The target was an ABM domain-containing protein from Alphaproteobacteria.

Target sequence: MAVVTTLDIAGLTAEDYSRILDRIGVEKRPAGGIYQHIAHATDDGYRIIEIWDDKAGLELFLQDTLFPAAQELQIQREMTIMTQTLHNIFVPRIGDLTALANDAPGGPVKRAKV

Starting minibinder: EPFTITFRPQWYNFRLGDALVDVTRVDAEEVDDDDPRPRRRRAYYLAVEDPGGEVERVPVVTFAELARALGISRARLERLLAAAR

Modelled complex:
């Protein structure tokens, strides 16, 4: 059964969020088993809400992709993950999500460097 | 089956001969809603840069595997990690 995951990453800045995503290329070549990634700043870091096929897929992504990239970039932060079984998902404007992602200030289109 | 897991990284840098060694230790603590007793695990991530600038990465290892990959005793590895912090 799919799971909703909430990741709280203490101390993560918008710049470091962008460096991690750009290094791992997950927006172009998504990890197997992820359905969506939503990110927003919090007072002291970032919160990320994802939907995964299962917990095992998330843990493999952390182990094989995220933690090695964080090591390479020297961006090591405490991360707390809360996982709940997916009860329902409702996306009335599924056809518009690509345009929304392109307009997002922290998304890949807007993250043009220098 | 709701749960919370917290990952706490610590990193260490040191020289071993001419190589630059980067170790990240990730401590994980998992607590289920129905059982407040935490389950803990620890994993290591190793990157070694040799003098030619080539970087070798071993993504997940135990402490014993880390010592073996570096070619040193576990006791020496403990001292290196303690001194690097």
């Amino acid at each position: 059964m799919a799971v909703v995951t909430t990741l709280d990453i203490a101390g993560l800045t918008a710049e470091d969020y962008s460096r991690i995503l750009d290094r791992i290329g997950v927006e172009k070549r998504p990890a197997g088993g992820i359905y969506q990634h939503i990110a927003h700043a919090t007072d002291d870091g970032y919160r990320i809400i994802e939907i995964w096929d299962d917990k095992a897929g998330l843990e493999l992504f952390l182990q094989d992709t995220l933690f090695p990239a964080a090591q390479e970039l020297q961006i090591q932060r405490e991360m707390t993950i809360m996982t709940q079984t997916l009860h329902n998902i409702f996306v009335p404007r599924i056809g518009d999500l690509t345009a929304l992602a392109n307009d997002a200030p922290g998304g890949p289109v807007k993250r043009a460097k220098v | 089956e709701p749960f919370t897991i917290t990952f706490r990284p610590q990193w260490y840098n040191f020289r071993l001969g001419d190589a630059l060694v980067d170790v990240t230790r990730v401590d994980a603590e998992e607590v289920d809603d129905d059982d407040p007793r935490p389950r803990r695990r620890r994993a290591y991530y190793l990157a070694v840069e040799d003098p030619g600038g080539e970087v070798e990465r071993v993504p997940v290892v135990t402490f014993a595997e880390l010592a073996r990959a570096l070619g040193i005793s576990r006791a020496r590895l403990e001292r290196l990690l303690a001194a690097a912090r």

The structures and binding outcomes here are all predictions, with no experimental measurements behind them.

## Trial 1: V60G

V60G made the modelled interaction much weaker. Val60, on the binder's fourth strand, had rested against target Gln63, and without it the binder could not be placed reliably. Glycine removes the side chain and favors strands poorly, so either effect may have contributed.

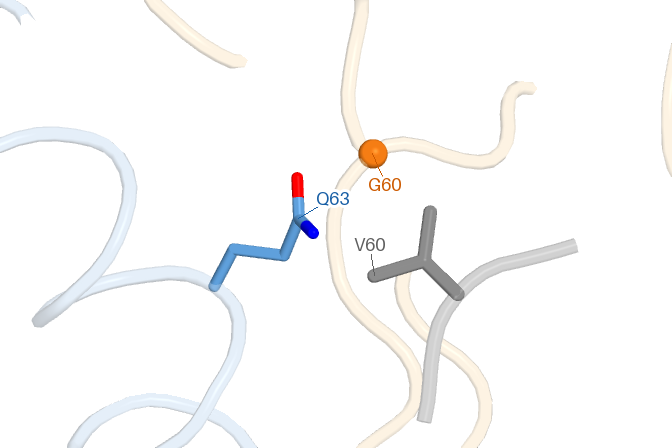
V60G overlaid on the parent's pose near target Gln63, with the old side chain gray, the new residue orange and the target blue. These views use one predicted model apiece and draw its polar contacts as dashes; the description keeps to bonds found in a majority of the models.

## Trial 2: R57G

With R57G, predicted binding fell sharply. Arg57, also on the binder's fourth strand, had lain against target Glu72, and the variant had no dependable binding position. Losing a positive side chain beside an acidic one probably hurt, as may loosening the strand.

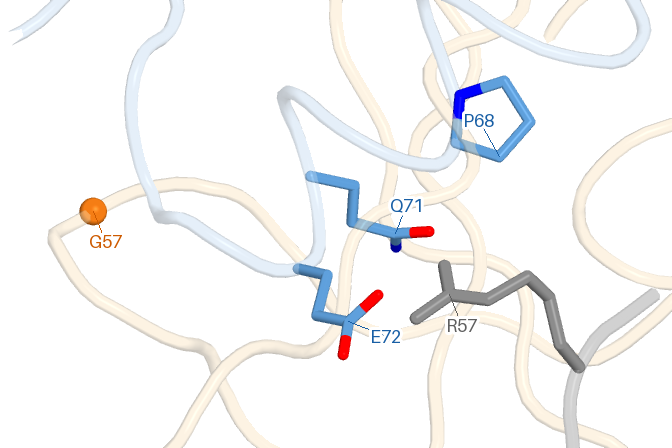
R57G superimposed on the parent's pose, with target Pro68, Gln71 and Glu72.

## Trial 3: R8H

R8H reduced predicted binding. Arg8, on the binder's first strand, had formed a salt bridge with target Glu78. Histidine, shorter and mostly neutral, offered a hydrogen bond instead. A new hydrogen bond from binder Thr24 to target Gln71 apparently did not make up for the lost charge pair.

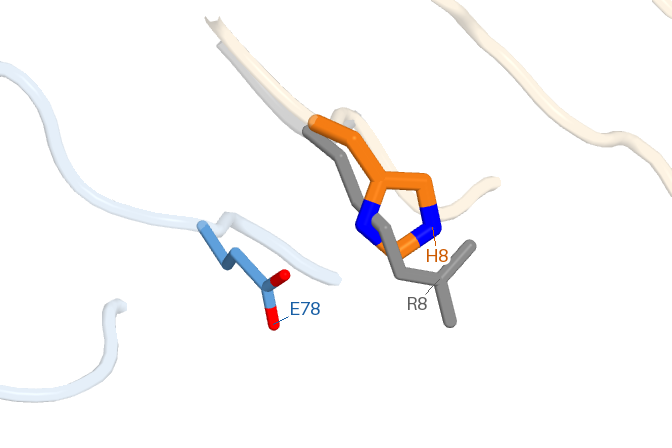
R8H beside target Glu78.

## Trial 4: R41I

The modelled interaction became far weaker with R41I. Arg41, on the binder's third strand, had made a salt bridge to Glu59 on a target helix. Isoleucine cannot pair with a carboxylate, which may explain why no convincing complex emerged.

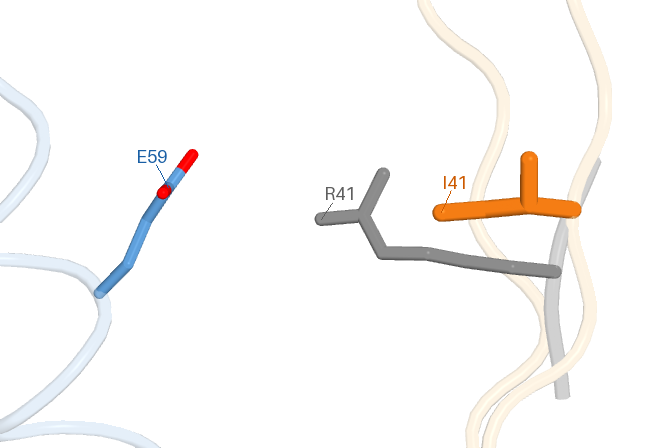
R41I beside target Glu59.

## Trial 5: V60N

V60N greatly reduced predicted binding and left the binder's placement uncertain. Like glycine, asparagine is a poorer strand former than valine, and it may have presented too little nonpolar surface to target Gln63.

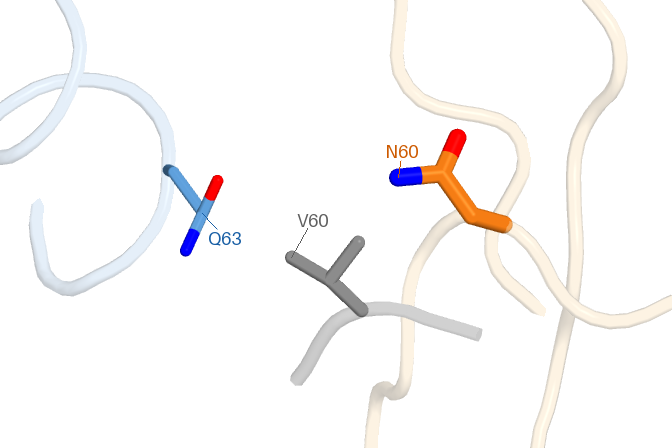
V60N overlaid on the parent's pose, with target Gln63.

## Trial 6: I5T/V60R

I5T/V60R improved predicted binding and became the parent sequence. Binder Arg60 kept the contact with target Gln63 and added a salt bridge to neighboring Asp64. On the binder's first strand, Thr5 retained the backbone hydrogen bond with target Ile81, while Thr4 lost contact with target Met82. The new charge pair is a plausible cause, but neither mutation was tested alone.

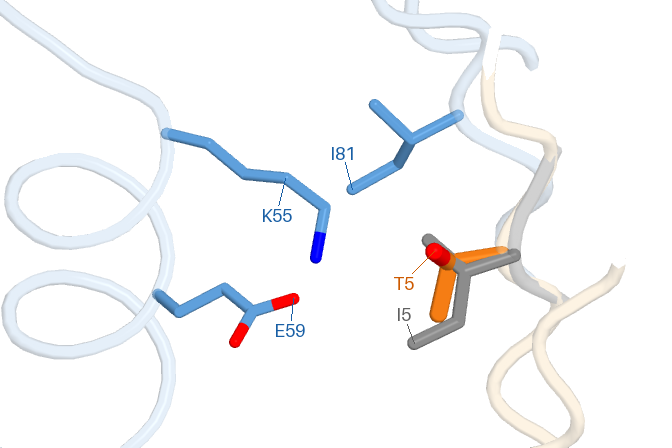
I5T with target Lys55, Glu59 and Ile81.

## Trial 7: T6Q/V26E

T6Q/V26E weakened the modelled interaction severely, leaving no reliable arrangement. Binder Thr6 had touched target Glu78 and hydrogen-bonded to Thr80, while Val26, on the binder's second strand, had sat against target Phe67. A charge beside that ring could be costly, as could a longer side chain at position 6; their effects could not be separated.

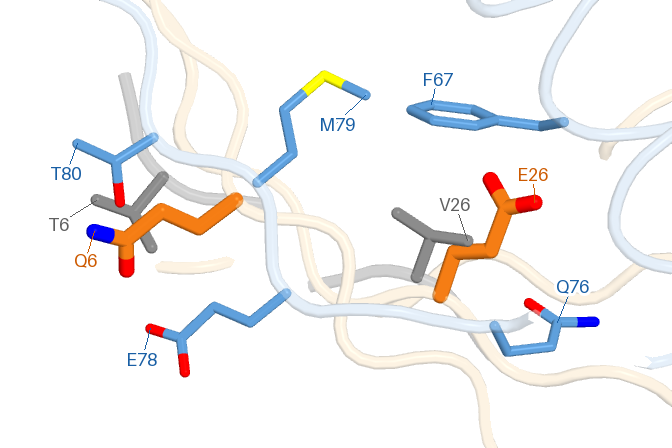
T6Q/V26E overlaid on the parent's pose, with target Phe67, Glu78 and Thr80.

## Trial 8: D22L

Predicted binding dropped steeply with D22L. On the binder's second strand, Asp22's backbone had hydrogen-bonded to target Gln71, whereas leucine simply leaned against it. Binder Thr24 switched its hydrogen bond from target Gln76 to Gln71, and binder Trp11 gained one to Gln76. This rearranged polar network was presumably less favorable.

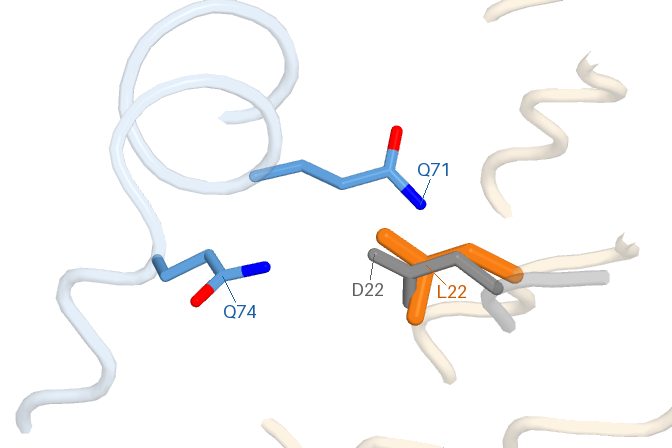
D22L with target Gln71 and Gln74.

## Trial 9: T5A

T5A left the modelled interaction weaker. The backbone hydrogen bond to target Ile81 survived, but binder Thr6 lost its hydrogen bond to target Thr80. Threonine and isoleucine are both beta-branched and favor extended backbones, so alanine may have held this strand less firmly.

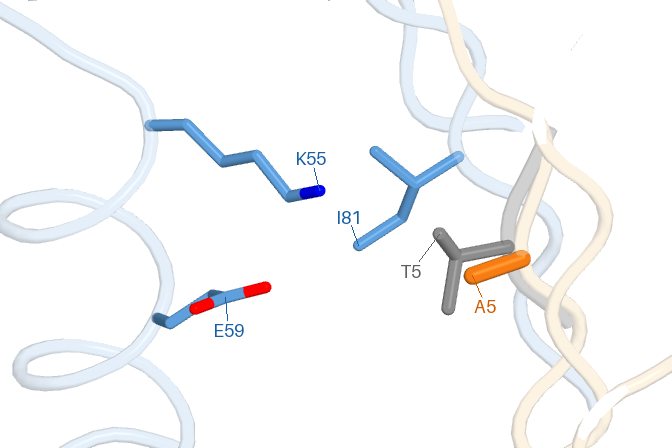
T5A with target Lys55, Glu59 and Ile81.

## Trial 10: R57P

R57P caused a large loss of predicted binding, and no trustworthy complex formed. As with glycine, the arginine that met target Glu72 was gone. Proline also lacks a backbone amide hydrogen and may have distorted the binder's fourth strand.

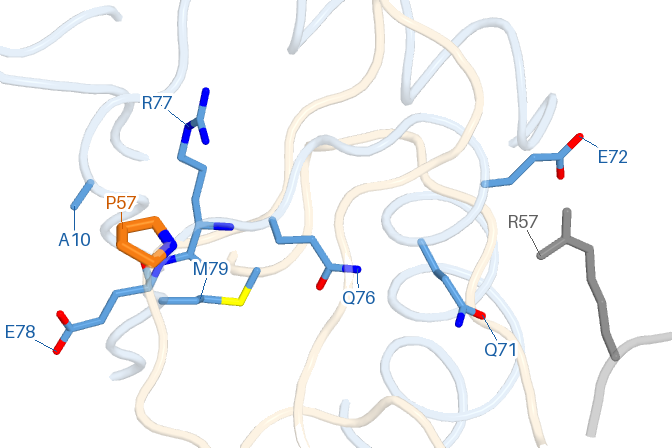
R57P superimposed on the parent's pose, with target residues including Gln71, Glu72 and Gln76.

## Trial 11: F7I

After F7I, the modelled interaction was much weaker. Binder Phe7 had nestled against target Leu62, Phe67 and Ile81 while pairing its backbone with Met79. The variant could not be positioned with confidence, perhaps because isoleucine could not span that hydrophobic patch.

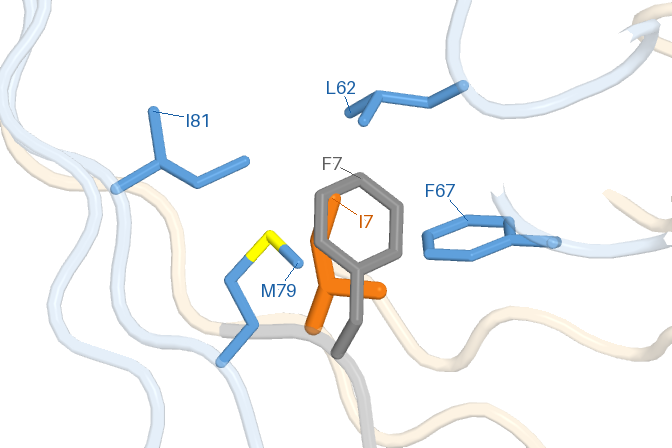
F7I among target Leu62, Phe67, Met79 and Ile81.

## Trial 12: F3V

F3V strengthened the modelled interaction and joined I5T/V60R in the parent sequence. Val3, on the binder's first strand, kept the contact with target Lys55 and the backbone hydrogen bond with Thr83, but lost phenylalanine's packing against Thr83. The contacts did not explain the gain, though valine's preference for strands might.

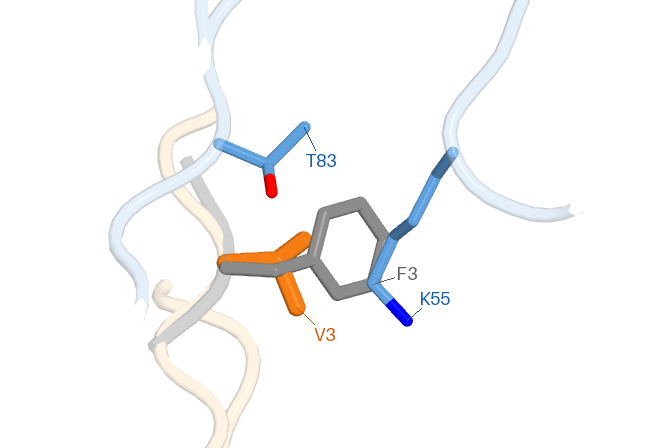
F3V with target Lys55 and Thr83.

## Trial 13: R8N

Predicted binding was reduced by R8N. Asparagine only grazed target Glu78, where arginine had supplied both close contact and a salt bridge. Together with R8H, this suggested that the position benefits from reach and positive charge.

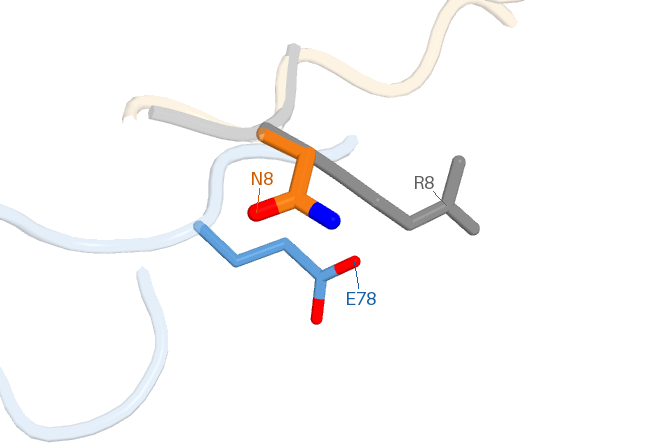
R8N beside target Glu78.

## Trial 14: L46K

L46K made the modelled interaction far weaker, with no well-defined binding position. Leu46, on the binder's third strand, had hardly reached target Gln71, so direct contacts explained little. The leucine may instead have supported the binder's own fold.

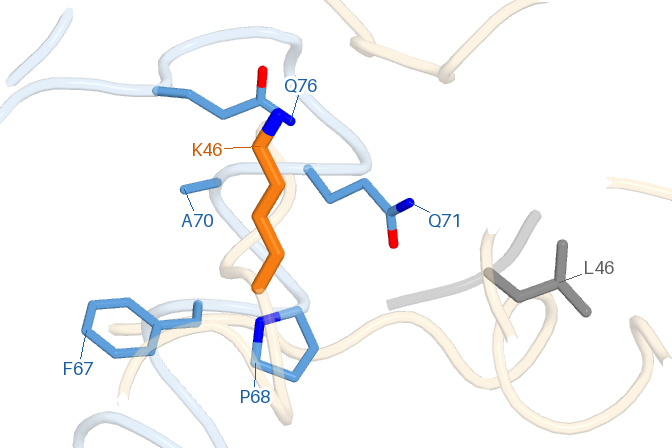
L46K overlaid on the parent's pose, with target Phe67, Pro68 and Gln71.

## Trial 15: F7V/E30R

F7V/E30R sharply reduced predicted binding, and the complex became uncertain. Valine removed the binder's ring from the hydrophobic patch around target Phe67. Glu30, on the binder's second strand, had formed a salt bridge with target Lys55 while sitting near Glu59, so reversing its charge may have exchanged one repulsion for another. Either mutation could have been responsible.

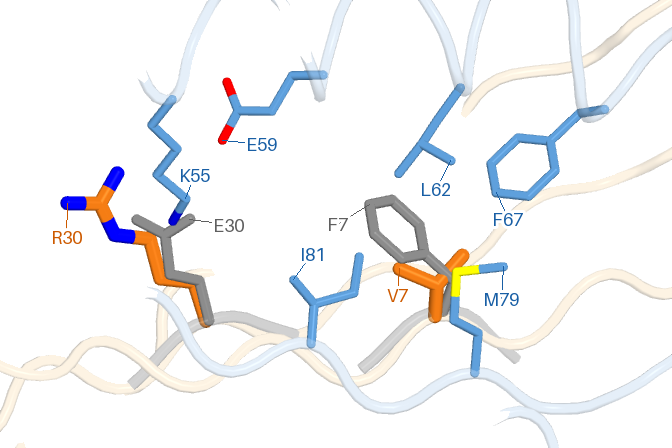
F7V/E30R with target Lys55, Glu59, Leu62, Phe67 and Ile81.

## Trial 16: D22K

The modelled interaction weakened greatly with D22K. Binder Asp22 only brushed target Gln71 in this parent, as did the lysine. Binder Trp11 gained contact with target Ile75, and binder Thr24 a hydrogen bond to Gln71, so the contacts did not account for the loss. Since leucine also fared badly, aspartate may have helped maintain the local structure.

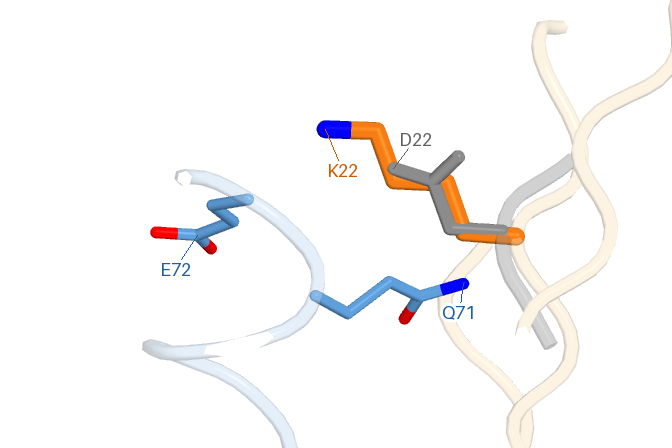
D22K with the parent binder laid onto the variant's pose, near target Gln71 and Glu72.

## Trial 17: W11P

With W11P, predicted binding improved, and the mutation was carried into the parent sequence. Trp11, on the binder's first strand, had lain against target Gln74, whereas proline made only a glancing contact with Gln76. No new strong contact explained this; removing bulk or restricting the backbone might have helped.

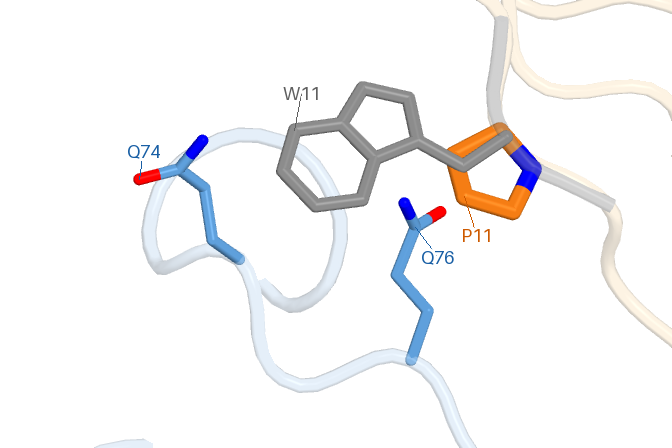
W11P with target Gln74 and Gln76.

## Trial 18: F7M

F7M greatly reduced predicted binding and gave no reliable placement. Flexible methionine apparently could not replace the ring against target Leu62, Phe67 and Ile81. Alongside isoleucine, and the valine tested in a pair, it suggested that hydrophobicity alone was insufficient here.

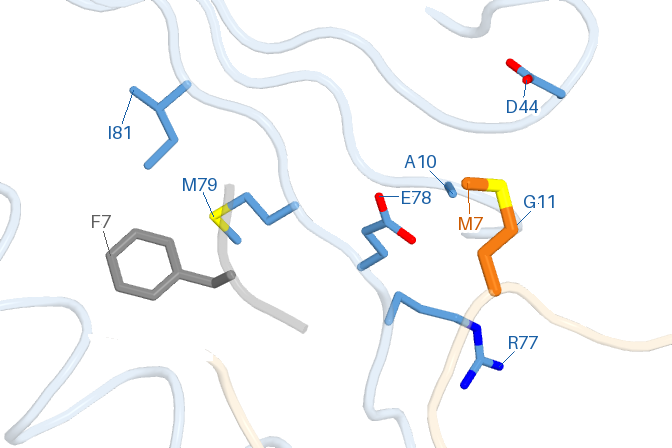
F7M superimposed on the parent's pose, with target residues including Glu78, Met79 and Ile81.

## What the predictions favor

The best design carried F3V/I5T/W11P/V60R, and its modelled interaction was much stronger than that of the starting minibinder.

Final sequence: EPVTTTFRPQPYNFRLGDALVDVTRVDAEEVDDDDPRPRRRRAYYLAVEDPGGEVERVPRVTFAELARALGISRARLERLLAAAR

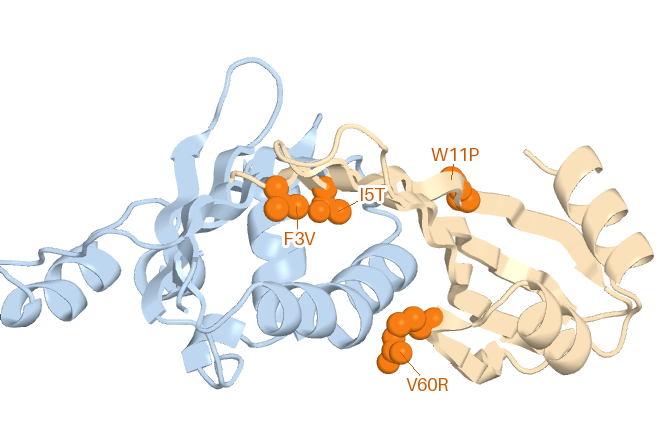
The final complex, with the target pale blue, the binder pale orange and side chains that differ from the start as orange spheres.

The predictions favor a binder strand whose positions 3, 5 and 7 pair with the backbone of target Thr83, Ile81 and Met79. Small beta-branched residues suit positions 3 and 5, with Thr6 hydrogen-bonding to target Thr80. Phenylalanine is preferred at 7, covering the hydrophobic patch around target Phe67 together with binder Val26 and Tyr45. Proline is favored over tryptophan at 11.

Around that core, the models favor long, positive side chains facing the target's acidic residues: binder Arg8 with Glu78, Arg41 with Glu59, Arg57 with Glu72 and probably Arg60 with Asp64. They argue against replacing those arginines with short or neutral residues, substituting a nonaromatic side chain for Phe7, or putting glycine or proline at the tested fourth-strand positions. They also favor keeping binder Asp22 and Leu46, despite their limited contact with the target.